An antibody Fv against DNA ligase, one mutant at a time

A glutamate sits on a short strand of the target, DNA ligase, carrying a negative charge right beside a hydrophobic patch. Our binder, an antibody Fv, lies across both. All structures and outcomes here come from computation, not measurement, and may not reflect real binding.

The target, possibly a single domain of the enzyme: MTDFTHQLNGKKVVFTGKMQGSREEMKKHAKSIGIQVATSVSAKTDYLVIGEKVGQKKIESAEKFGVEVLSEVNYLTIIEN

The starting Fv: VH: DVQLQESGPSLVKPSQTLSLTCSVTGDDVDEGRWSWIRKFPGNRLEYMGYVRYNRKPKYNPSLKSRISITRDTSKNQYYLDLNSVTTEDTATYYCANGGDKYWGQGTLVTVSA VL: DIVLTQSPATLSVTPGNSVSLSCRASQSVYIYLHWYQQKSHESPRLLIKFVSQSLSGIPSRFSGSGSGTDFTLSINSVETEDFGMYFCQQSLNGIRTFGGGTKLEIK

A model of the two together, with the target as the first chain:
Amino acid sequence: MTDFTHQLNGKKVVFTGKMQGSREEMKKHAKSIGIQVATSVSAKTDYLVIGEKVGQKKIESAEKFGVEVLSEVNYLTIIEN
Amino acid sequence: DVQLQESGPSLVKPSQTLSLTCSVTGDDVDEGRWSWIRKFPGNRLEYMGYVRYNRKPKYNPSLKSRISITRDTSKNQYYLDLNSVTTEDTATYYCANGGDKYWGQGTLVTVSA
Amino acid sequence: DIVLTQSPATLSVTPGNSVSLSCRASQSVYIYLHWYQQKSHESPRLLIKFVSQSLSGIPSRFSGSGSGTDFTLSINSVETEDFGMYFCQQSLNGIRTFGGGTKLEIK
């Protein structure tokens, strides 16, 4: 489970905003490939993955803790490699 | 309020290592994001990299393995080391924090024989 | 890397007139676009974050707009203190990048 080859293996990720597909399916897939999925941004969060219309509270938390922000497209590119 | 101040040499010879210190007051360097940014002659800005709480530093790929950003929480300082400098590294160097809201005054570093 | 292209490179204006500065991104940065001002002998100053959110203390004549790949900084009724360099910055997908800047100068 934790021995995947993509760059987000073992990383803590929060998904927010309106995704192209189902966000629930995206979270489920992320867990299956070794990503730790959380619902709120904290100092331990590695990435905030965004779709459209990102919530202001998550934007502010990511700025506060210095969390890196990835677009949905870039996220999908990263996990395919 | 948060204050940042760069310190270090103003002149460095080619092939040497450029080392700068950012001293921080009003915030704790073991929280949030702490960045180095430089401005070249001709007004081009380059984001060099940052260090973040309990994470490995992130660096601009253009600097590859020449750059190191570290911190010392006991002194509330963080540092830039840039190896093997050339005249093209002549720039004003800034440290920054808070989504790049708070900036130091900047320090001009000239790389010259 | 996401490339930001600013235009025009230089903008000459008589104080009192209004101007618009353009920033284009090579790919969508959604709302992760910010604007800085840098006057001679000063550090960059963050004016606008997330496209349109003005920082405390920034004069109301500054406003930002746009989304995706096309962004604008507007200055209504330019004052003499506004002359200097303006940079856009993106904060999406890795290391932040800056545009090449627009110099705002007196006509």
């Amino acid at each position: 489970m934790t021995d995947f080859t993509h760059q987000l293996n073992g990383k803590k990720v929060v998904f927010t905003g309106k995704m192209q597909g189902s966000r629930e399916e995206m979270k489920k897939h992320a867990k299956s490939i070794g990503i730790q999925v959380a619902t709120s941004v904290s100092a331990k969060t590695d990435y905030l993955v965004i779709g459209e219309k990102v919530g202001q509270k998550k934007i502010e938390s990511a700025e506060k803790f210095g969390v890196e922000v990835l677009s949905e497209v870039n996220y999908l590119t990263i996990i395919e490699n | 309020d948060v204050q940042l101040q760069e310190s270090g040499p103003s002149l460095v010879k080619p092939s040497q290592t450029l080392s700068l210190t950012c001293s921080v007051t009003g915030d704790d360097v073991d929280e949030g994001r702490w960045s180095w940014i430089r401005k070249f002659p001709g007004n081009r800005l380059e984001y060099m990299g940052y260090v973040r709480y309990n994470r490995k530093p992130k660096y601009n790929p253009s600097l590859k393995s020449r750059i190191s950003i570290t911190r010392d929480t006991s002194k509330n300082q963080y540092y830039l080391d840039l190896n093997s400098v050339t005249t093209e590294d002549t720039a004003t160097y800034y440290c920054a924090n808070g989504g790049d809201k708070y900036w130091g005054q900047g320090t001009l570093v000239t790389v010259s024989a | 890397d996401i490339v930001l292209t600013q235009s025009p490179a230089t903008l000459s204006v008589t104080p009192g007139n209004s101007v618009s500065l353009s920033c284009r991104a090579s790919q969508s940065v959604y709302i992760y676009l910010h604007w800085y001002q840098q006057k001679s002998h000063e550090s960059p100053r963050l004016l606008i974050k997330f496209v349109s959110q003005s920082l405390s203390g920034i004069p109301s004549r500054f406003s930002g707009s746009g989304s995706g790949t096309d962004f604008t900084l507007s200055i209504n009724s330019v004052e003499t203190e506004d002359f200097g360099m303006y940079f856009c910055q993106q904060s999406l997908n890795g290391i932040r990048t800056f545009g090449g800047g627009t110099k705002l100068e007196i006509k």

Binder residues are marked HC (heavy chain) or LC (light chain), and unmarked residues belong to the target. Numbering runs sequentially along each chain, without an antibody numbering scheme.

The glutamate is E68, and at the start it meets HC Y50 and HC K58. Nearby, HC R52 and HC R55 hydrogen-bond to the target's backbone, while the LC covers I50, I59 and V69. Each mutant is made from, and compared with, the best design so far, called the reference.

We begin with K to A at HC position 101 and N to K at LC position 93. This mutant should bind far less tightly than the reference. HC K101, in CDR-H3, has no steady contact, but LC N93, in CDR-L3, hydrogen-bonds to S71 and the V69 backbone and rests against N74. The mutant has no reliable pose, so its contacts are unknown. A long lysine may fit poorly in that small polar niche.

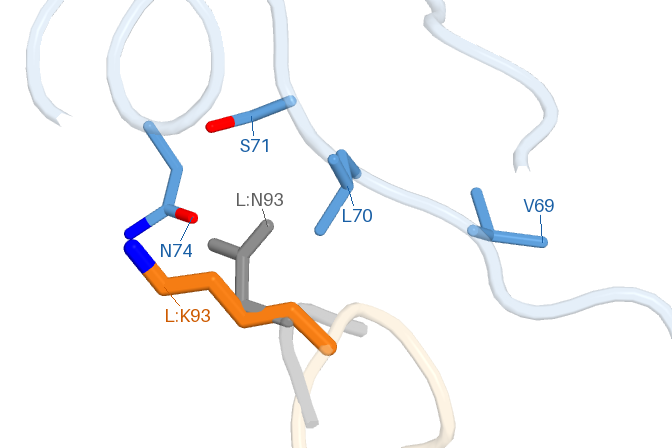
LC N to K at position 93, laid onto the reference pose near V69, L70, S71 and N74, with the old side chain gray, the new one orange and target residues blue. Only one of the repeated predictions is pictured each time, with dashes for its possible hydrogen bonds; the discussion ignores those that don't recur across predictions.

With F to L at LC position 50 and S to Y at LC position 91, interaction is predicted to be strongly disfavoured. LC F50, in CDR-L2, lies against the helix residues I59 and E63, while LC S91 only grazes V69. No dependable pose emerges. Leucine may cover the helix less well, or tyrosine may crowd the interface.

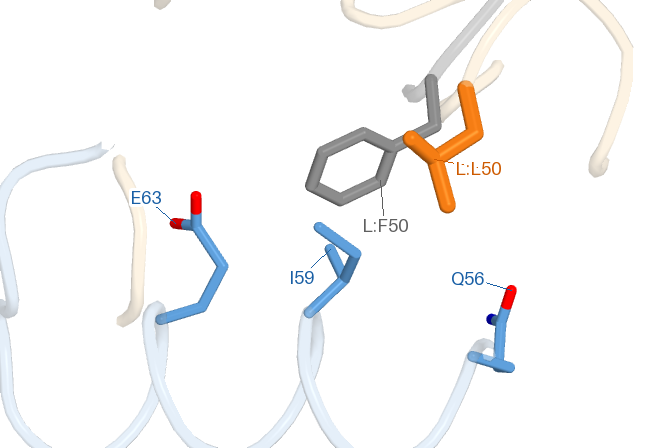
LC F to L at position 50, with Q56, I59 and E63.

For K to R at HC positions 56 and 58, both in CDR-H2, the computed result is a gain in binding. Position 56 has no steady contact either way. HC R58 keeps the lysine's salt bridge to E68 but loses its packing there and its hydrogen bond to Y47. The contacts do not explain the gain. This mutant becomes the reference.

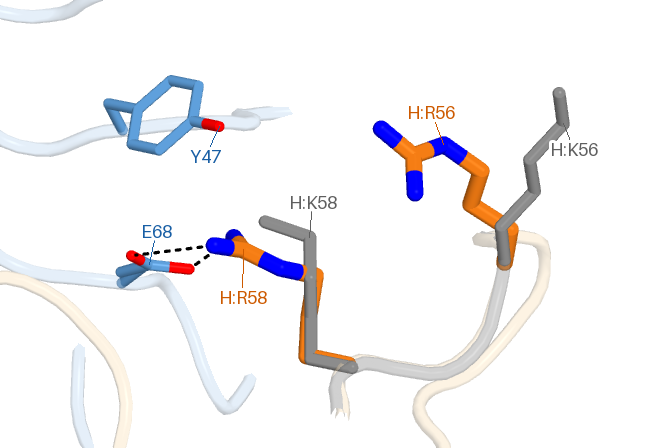
HC K to R at positions 56 and 58, with Y47 and E68.

The form with Y to F at HC position 50 and S to V at LC position 91 performs far worse than the reference in the model. Without its hydroxyl, HC F50 rests against E68 instead of hydrogen-bonding to it. LC V91 still only brushes V69. HC R58 gains packing on E68, but hydrogen bonds from LC N93 to S71 and from the LC G94 backbone to E68 disappear. Covering a carboxylate while removing its polar partners is probably costly.

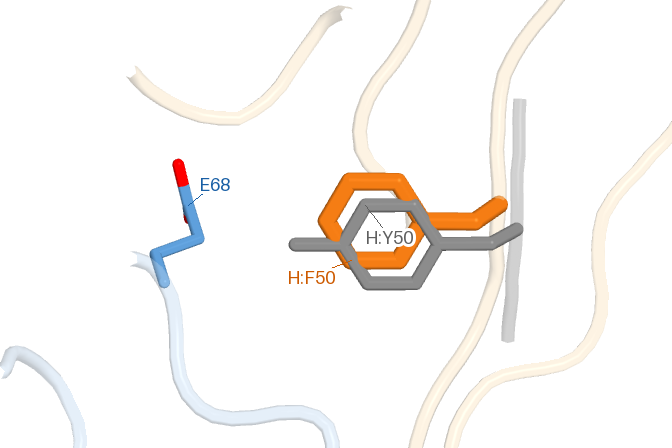
HC Y to F at position 50, with E68.

A mutant with S to R at LC position 91 and N to Q at LC position 93 should bind much more weakly. No trustworthy pose remains. Glutamine keeps the amide of LC N93 but places it farther out, perhaps out of register with S71 and N74. Arginine also adds bulk and charge near the hydrophobic V69.

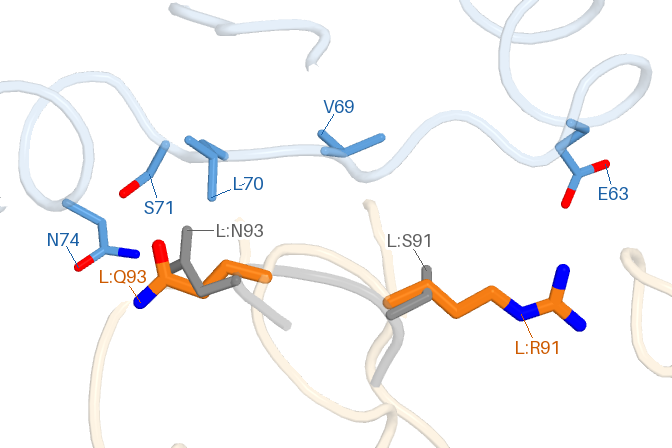
LC N to Q at position 93 and S to R at position 91, laid onto the reference pose near E63, V69, L70, S71 and N74.

Under R to I at HC position 52 and R to Y at HC position 58, interaction is expected to be heavily disfavoured. HC R52 hydrogen-bonds to the backbone of A43, T45, F65 and G66, where carbonyl oxygens would suit its guanidinium group. Isoleucine has no side-chain donor and merely touches G66. HC Y58 loses the E68 salt bridge, HC R33 lets go of G66, and HC R55 shifts its backbone bond from K44 to T45.

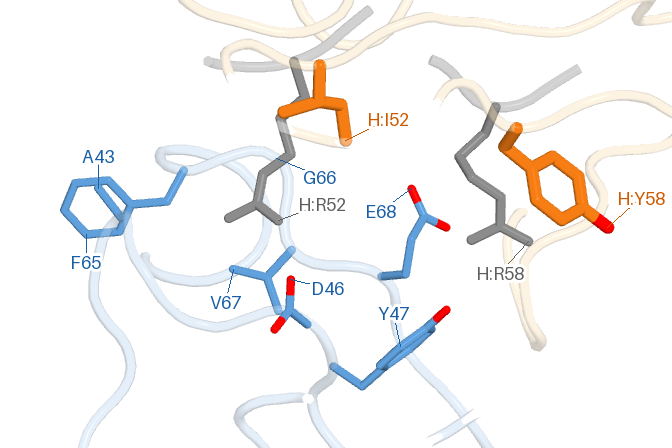
HC R to I at position 52 and R to Y at position 58, with A43, F65, G66 and E68 among the residues drawn.

For R to K at HC positions 52 and 58, the predicted result is a large loss of binding. Both charges survive, yet the pose becomes uncertain. The starting design docks with HC K58, so suspicion falls on position 52. Lysine's compact amino group probably cannot span the backbone oxygens that arginine reaches.

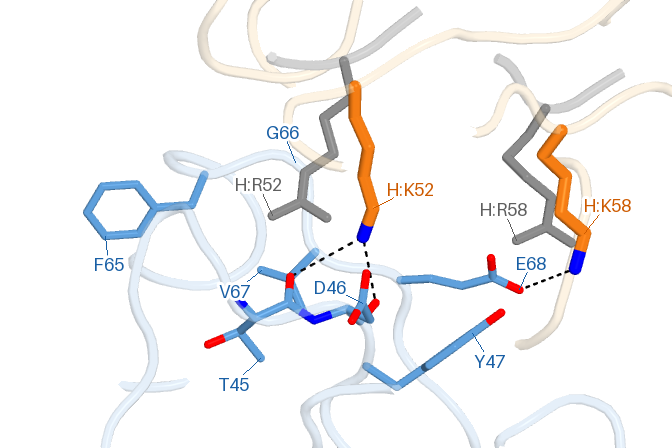
HC R to K at positions 52 and 58, with T45, F65, G66 and E68 among the residues drawn.

The form with Y to R at HC position 50 and R to Y at LC position 96 is predicted to outperform the reference. HC R50 replaces a neutral hydrogen bond to E68 with a salt bridge. LC R96, which bridges to E63 at the start, only skims it by now, and tyrosine makes no steady contact. HC R33 loses hold of G66, and HC R55 its packing on D46. The new charge pair is a plausible cause, though it is not tested alone. Both mutations carry forward.

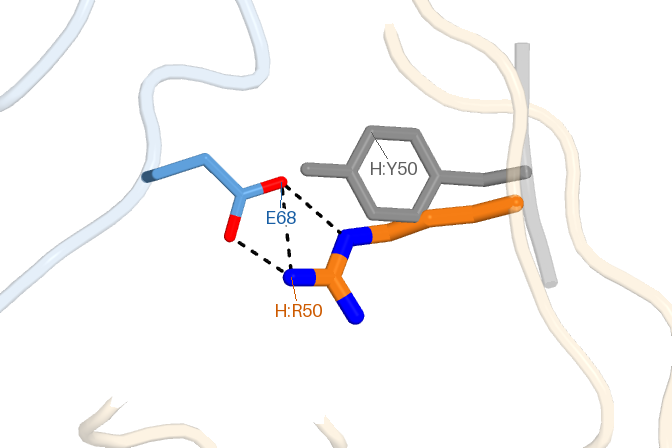
HC Y to R at position 50, with E68.

Combining R to E at HC position 55, I to W at LC position 31 and G to M at LC position 94 should weaken binding greatly. The model cannot settle on a pose. HC R55 pairs with D46 and bonds to the K44 backbone, so glutamate would bring like charges together. The LC mutations add bulk where I31 meets I59 and where G94 skirts E68 and V69.

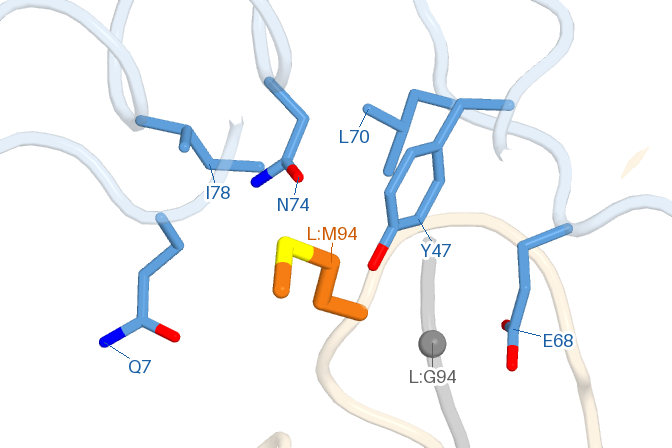
LC G to M at position 94, with Q7, Y47, E68, L70, N74 and I78.

With R to Y at HC position 52 and K to Y at LC position 49, interaction is modelled as disfavoured. LC position 49, in the framework, has no steady contact before or after. HC Y52 gives up the backbone bonds, touching G66 and hydrogen-bonding to E63 instead. The pose shifts, parting LC Q53 from Q56 and LC L92 from L70. Notice that HC R55 leaves the K44 backbone for that of A43, T45 and F65, which suggests that this pocket attracts arginine.

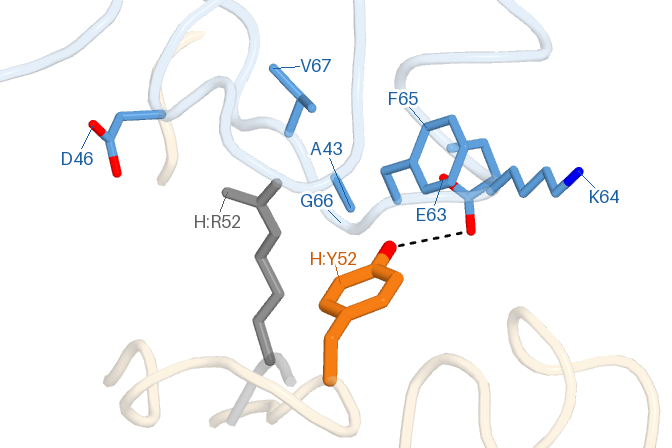
HC R to Y at position 52, with A43, E63, F65 and G66 among the residues drawn.

For R to D at HC position 55, Q to T at LC position 53 and N to S at LC position 93, the computed result is a steep loss. No convincing pose is found. Aspartate would face the acidic D46, and the shorter LC side chains may fall short of Q56 and S71. Any of these could be responsible.

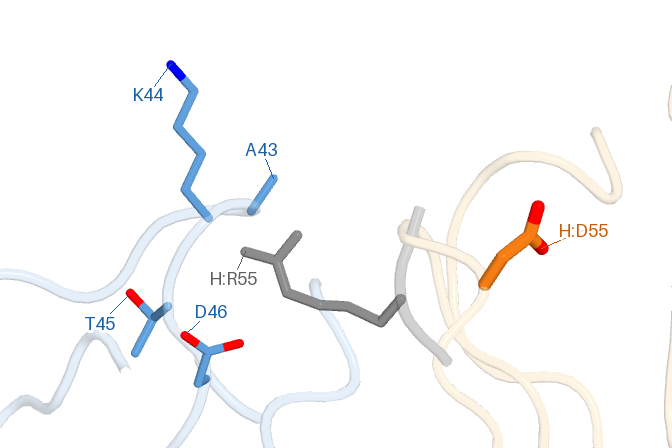
HC R to D at position 55, laid onto the reference pose near A43, K44, T45 and D46.

The form with R to T at HC position 33, L to M at LC position 92 and G to M at LC position 94 fares far worse in the prediction. HC position 33, in CDR-H1, only grazes G66 either way. LC M92 keeps leucine's contacts with I50, V69 and L70 and adds S71, while LC M94 reaches Y47 and L70. HC R58 gains a salt bridge to E68, and LC Q53 loses its bond to Q56. These contacts hardly explain the loss: touching more of the target need not help.

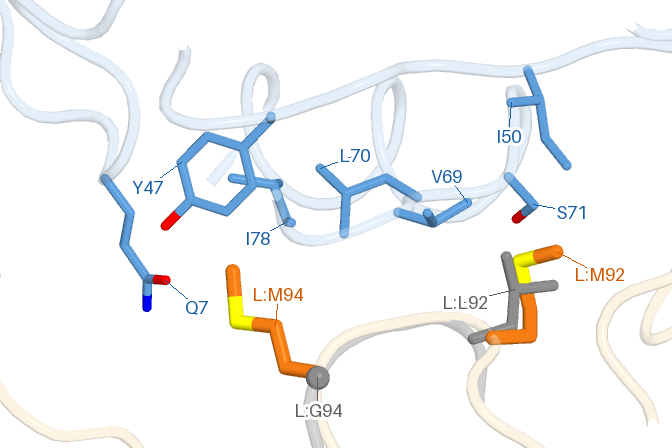
LC L to M at position 92 and G to M at position 94, with Y47, I50, V69, L70 and S71 among the residues drawn.

A mutant with R to K at HC position 52 and K to M at LC position 49 should bind far less tightly. Again there is no reliable pose. LC K49 has no steady contact to lose, so this strengthens the inference that HC position 52 needs arginine's shape as well as its charge.

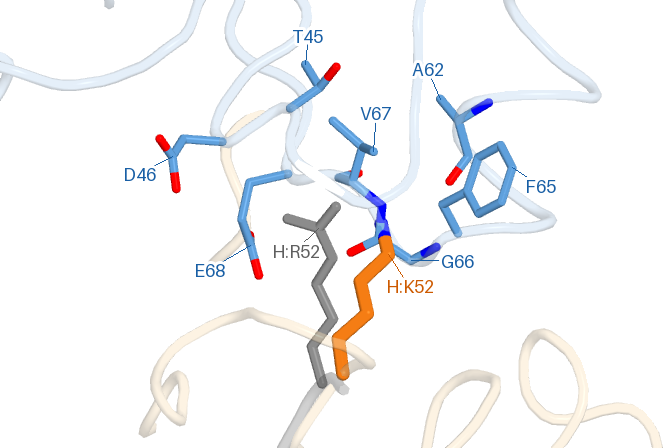
HC R to K at position 52, laid onto the reference pose, with T45, F65, G66 and V67 among the residues drawn.

Under R to D at HC position 55, Y to F at LC position 32 and L to F at LC position 92, interaction is predicted to be sharply disfavoured. The pose is unresolved. LC Y32 and LC L92 both cover I50 and V69, and phenylalanines could disturb that fit despite being hydrophobic. Repulsion from D46 is again a candidate.

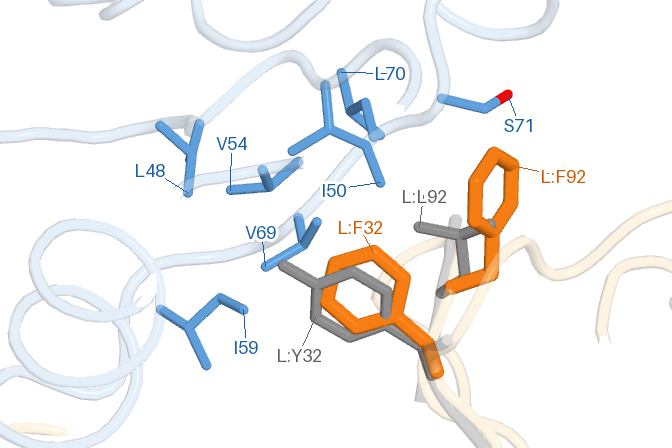
LC Y to F at position 32 and L to F at position 92, laid onto the reference pose, with I50, V69 and L70 among the residues drawn.

For R to Y at HC position 50, N to K at LC position 93 and G to S at LC position 94, the modelled result is a large loss. No credible pose remains. Restoring tyrosine removes a charged partner of E68, while the LC mutations alter the loop that runs along V69 and S71. Both sides may suffer.

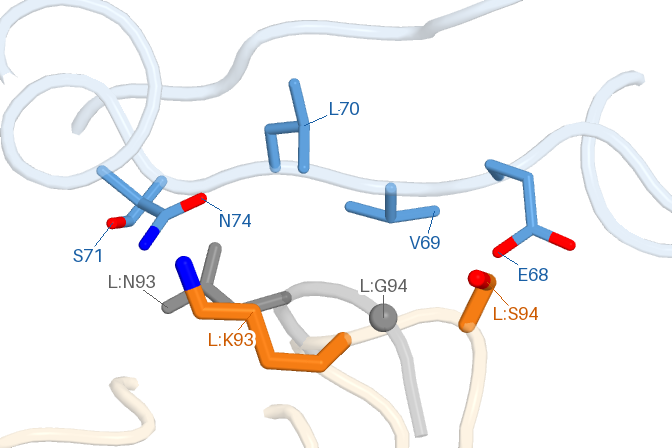
LC N to K at position 93 and G to S at position 94, laid onto the reference pose near E68, V69, L70, S71 and N74.

The form with G to S at HC position 99, Y to A at LC position 30 and L to M at LC position 92 is expected to perform far worse. Its placement is uncertain. HC G99 only skims E63, but LC Y30, in CDR-L1, spreads over I50, G51, E52 and S71. Alanine cannot cover that surface, making it a likely contributor.

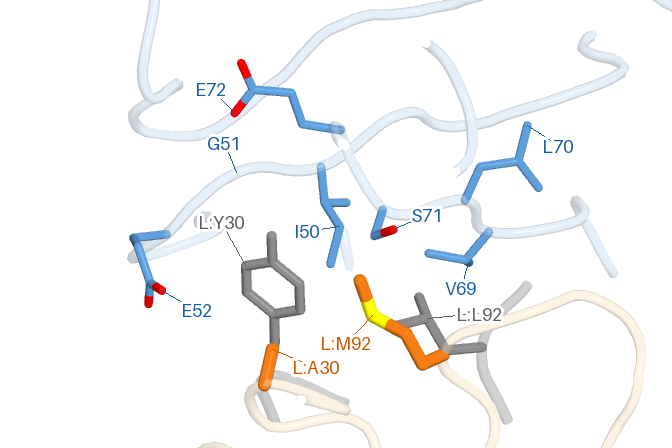
LC Y to A at position 30 and L to M at position 92, laid onto the reference pose, with I50, G51, E52 and S71 among the residues drawn.

A mutant with E to L at HC position 31, R to I at HC position 58 and K to S at HC position 101 should bind more tightly than the reference. Positions 31 and 101 have no steady contacts before or after. HC I58 trades arginine's hydrogen bond to Y47 for packing against E68. With HC R50 supplying the countercharge, a branched hydrocarbon may suit this spot, though no mutation is isolated. This becomes the reference.

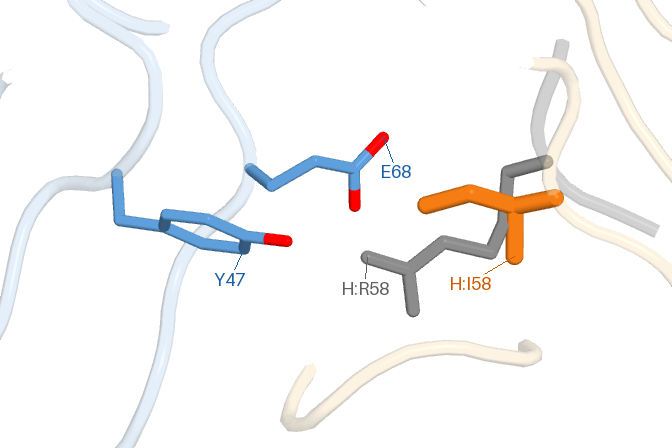
HC R to I at position 58, with Y47 and E68.

With G to A at HC position 99 and G to S at LC position 94, interaction is predicted to be disfavoured. HC A99 still only brushes E63, and LC S94 grazes L70 as well as E68 and V69. The contacts offer little explanation. Perhaps these loops need backbone angles that glycine adopts most easily.

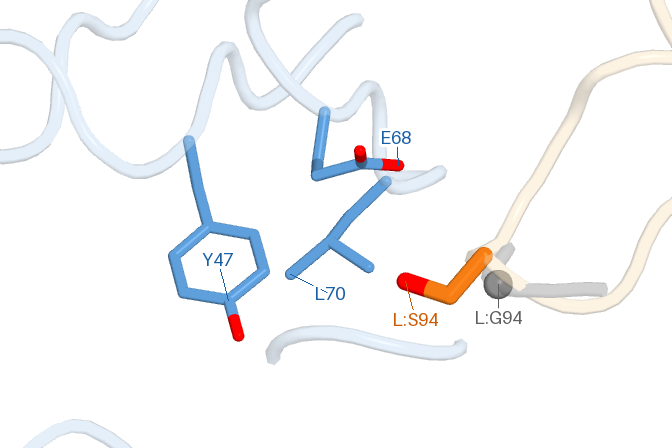
LC G to S at position 94, with Y47, E68 and L70.

The best design overall therefore carries HC L31, R50, R56, I58 and S101, with LC Y96. It is predicted to bind far better than the start, with a confidently modelled interface in which HC R33 also forms a salt bridge to E63.

Its sequence: VH: DVQLQESGPSLVKPSQTLSLTCSVTGDDVDLGRWSWIRKFPGNRLEYMGRVRYNRRPIYNPSLKSRISITRDTSKNQYYLDLNSVTTEDTATYYCANGGDSYWGQGTLVTVSA VL: DIVLTQSPATLSVTPGNSVSLSCRASQSVYIYLHWYQQKSHESPRLLIKFVSQSLSGIPSRFSGSGSGTDFTLSINSVETEDFGMYFCQQSLNGIYTFGGGTKLEIK

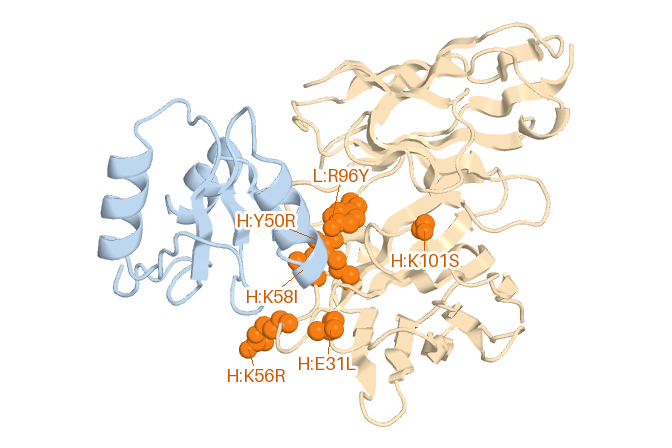
The final complex, with the target pale blue, the binder pale orange and side chains that differ from the start as orange spheres.

What does this target want? On the HC, the predictions favour arginine at position 50 for E68, at 52 for the backbone around A43, T45, F65 and G66, and at 55 for D46, with R33 kept near E63. Position 58 can be isoleucine when R50 is present. On the LC, they favour keeping the aromatic and aliphatic cover of Y30, I31, Y32, F50 and L92 over I50, I59 and V69, along with the amides of Q53 at Q56 and N93 at S71.

The predictions argue against acids facing D46, lysine or other tested substitutes for HC R52, and phenylalanine at HC position 50. They also discourage replacing LC N93 or enlarging LC S91, LC G94 and HC G99. Because every mutant combines mutations, these preferences remain inferences.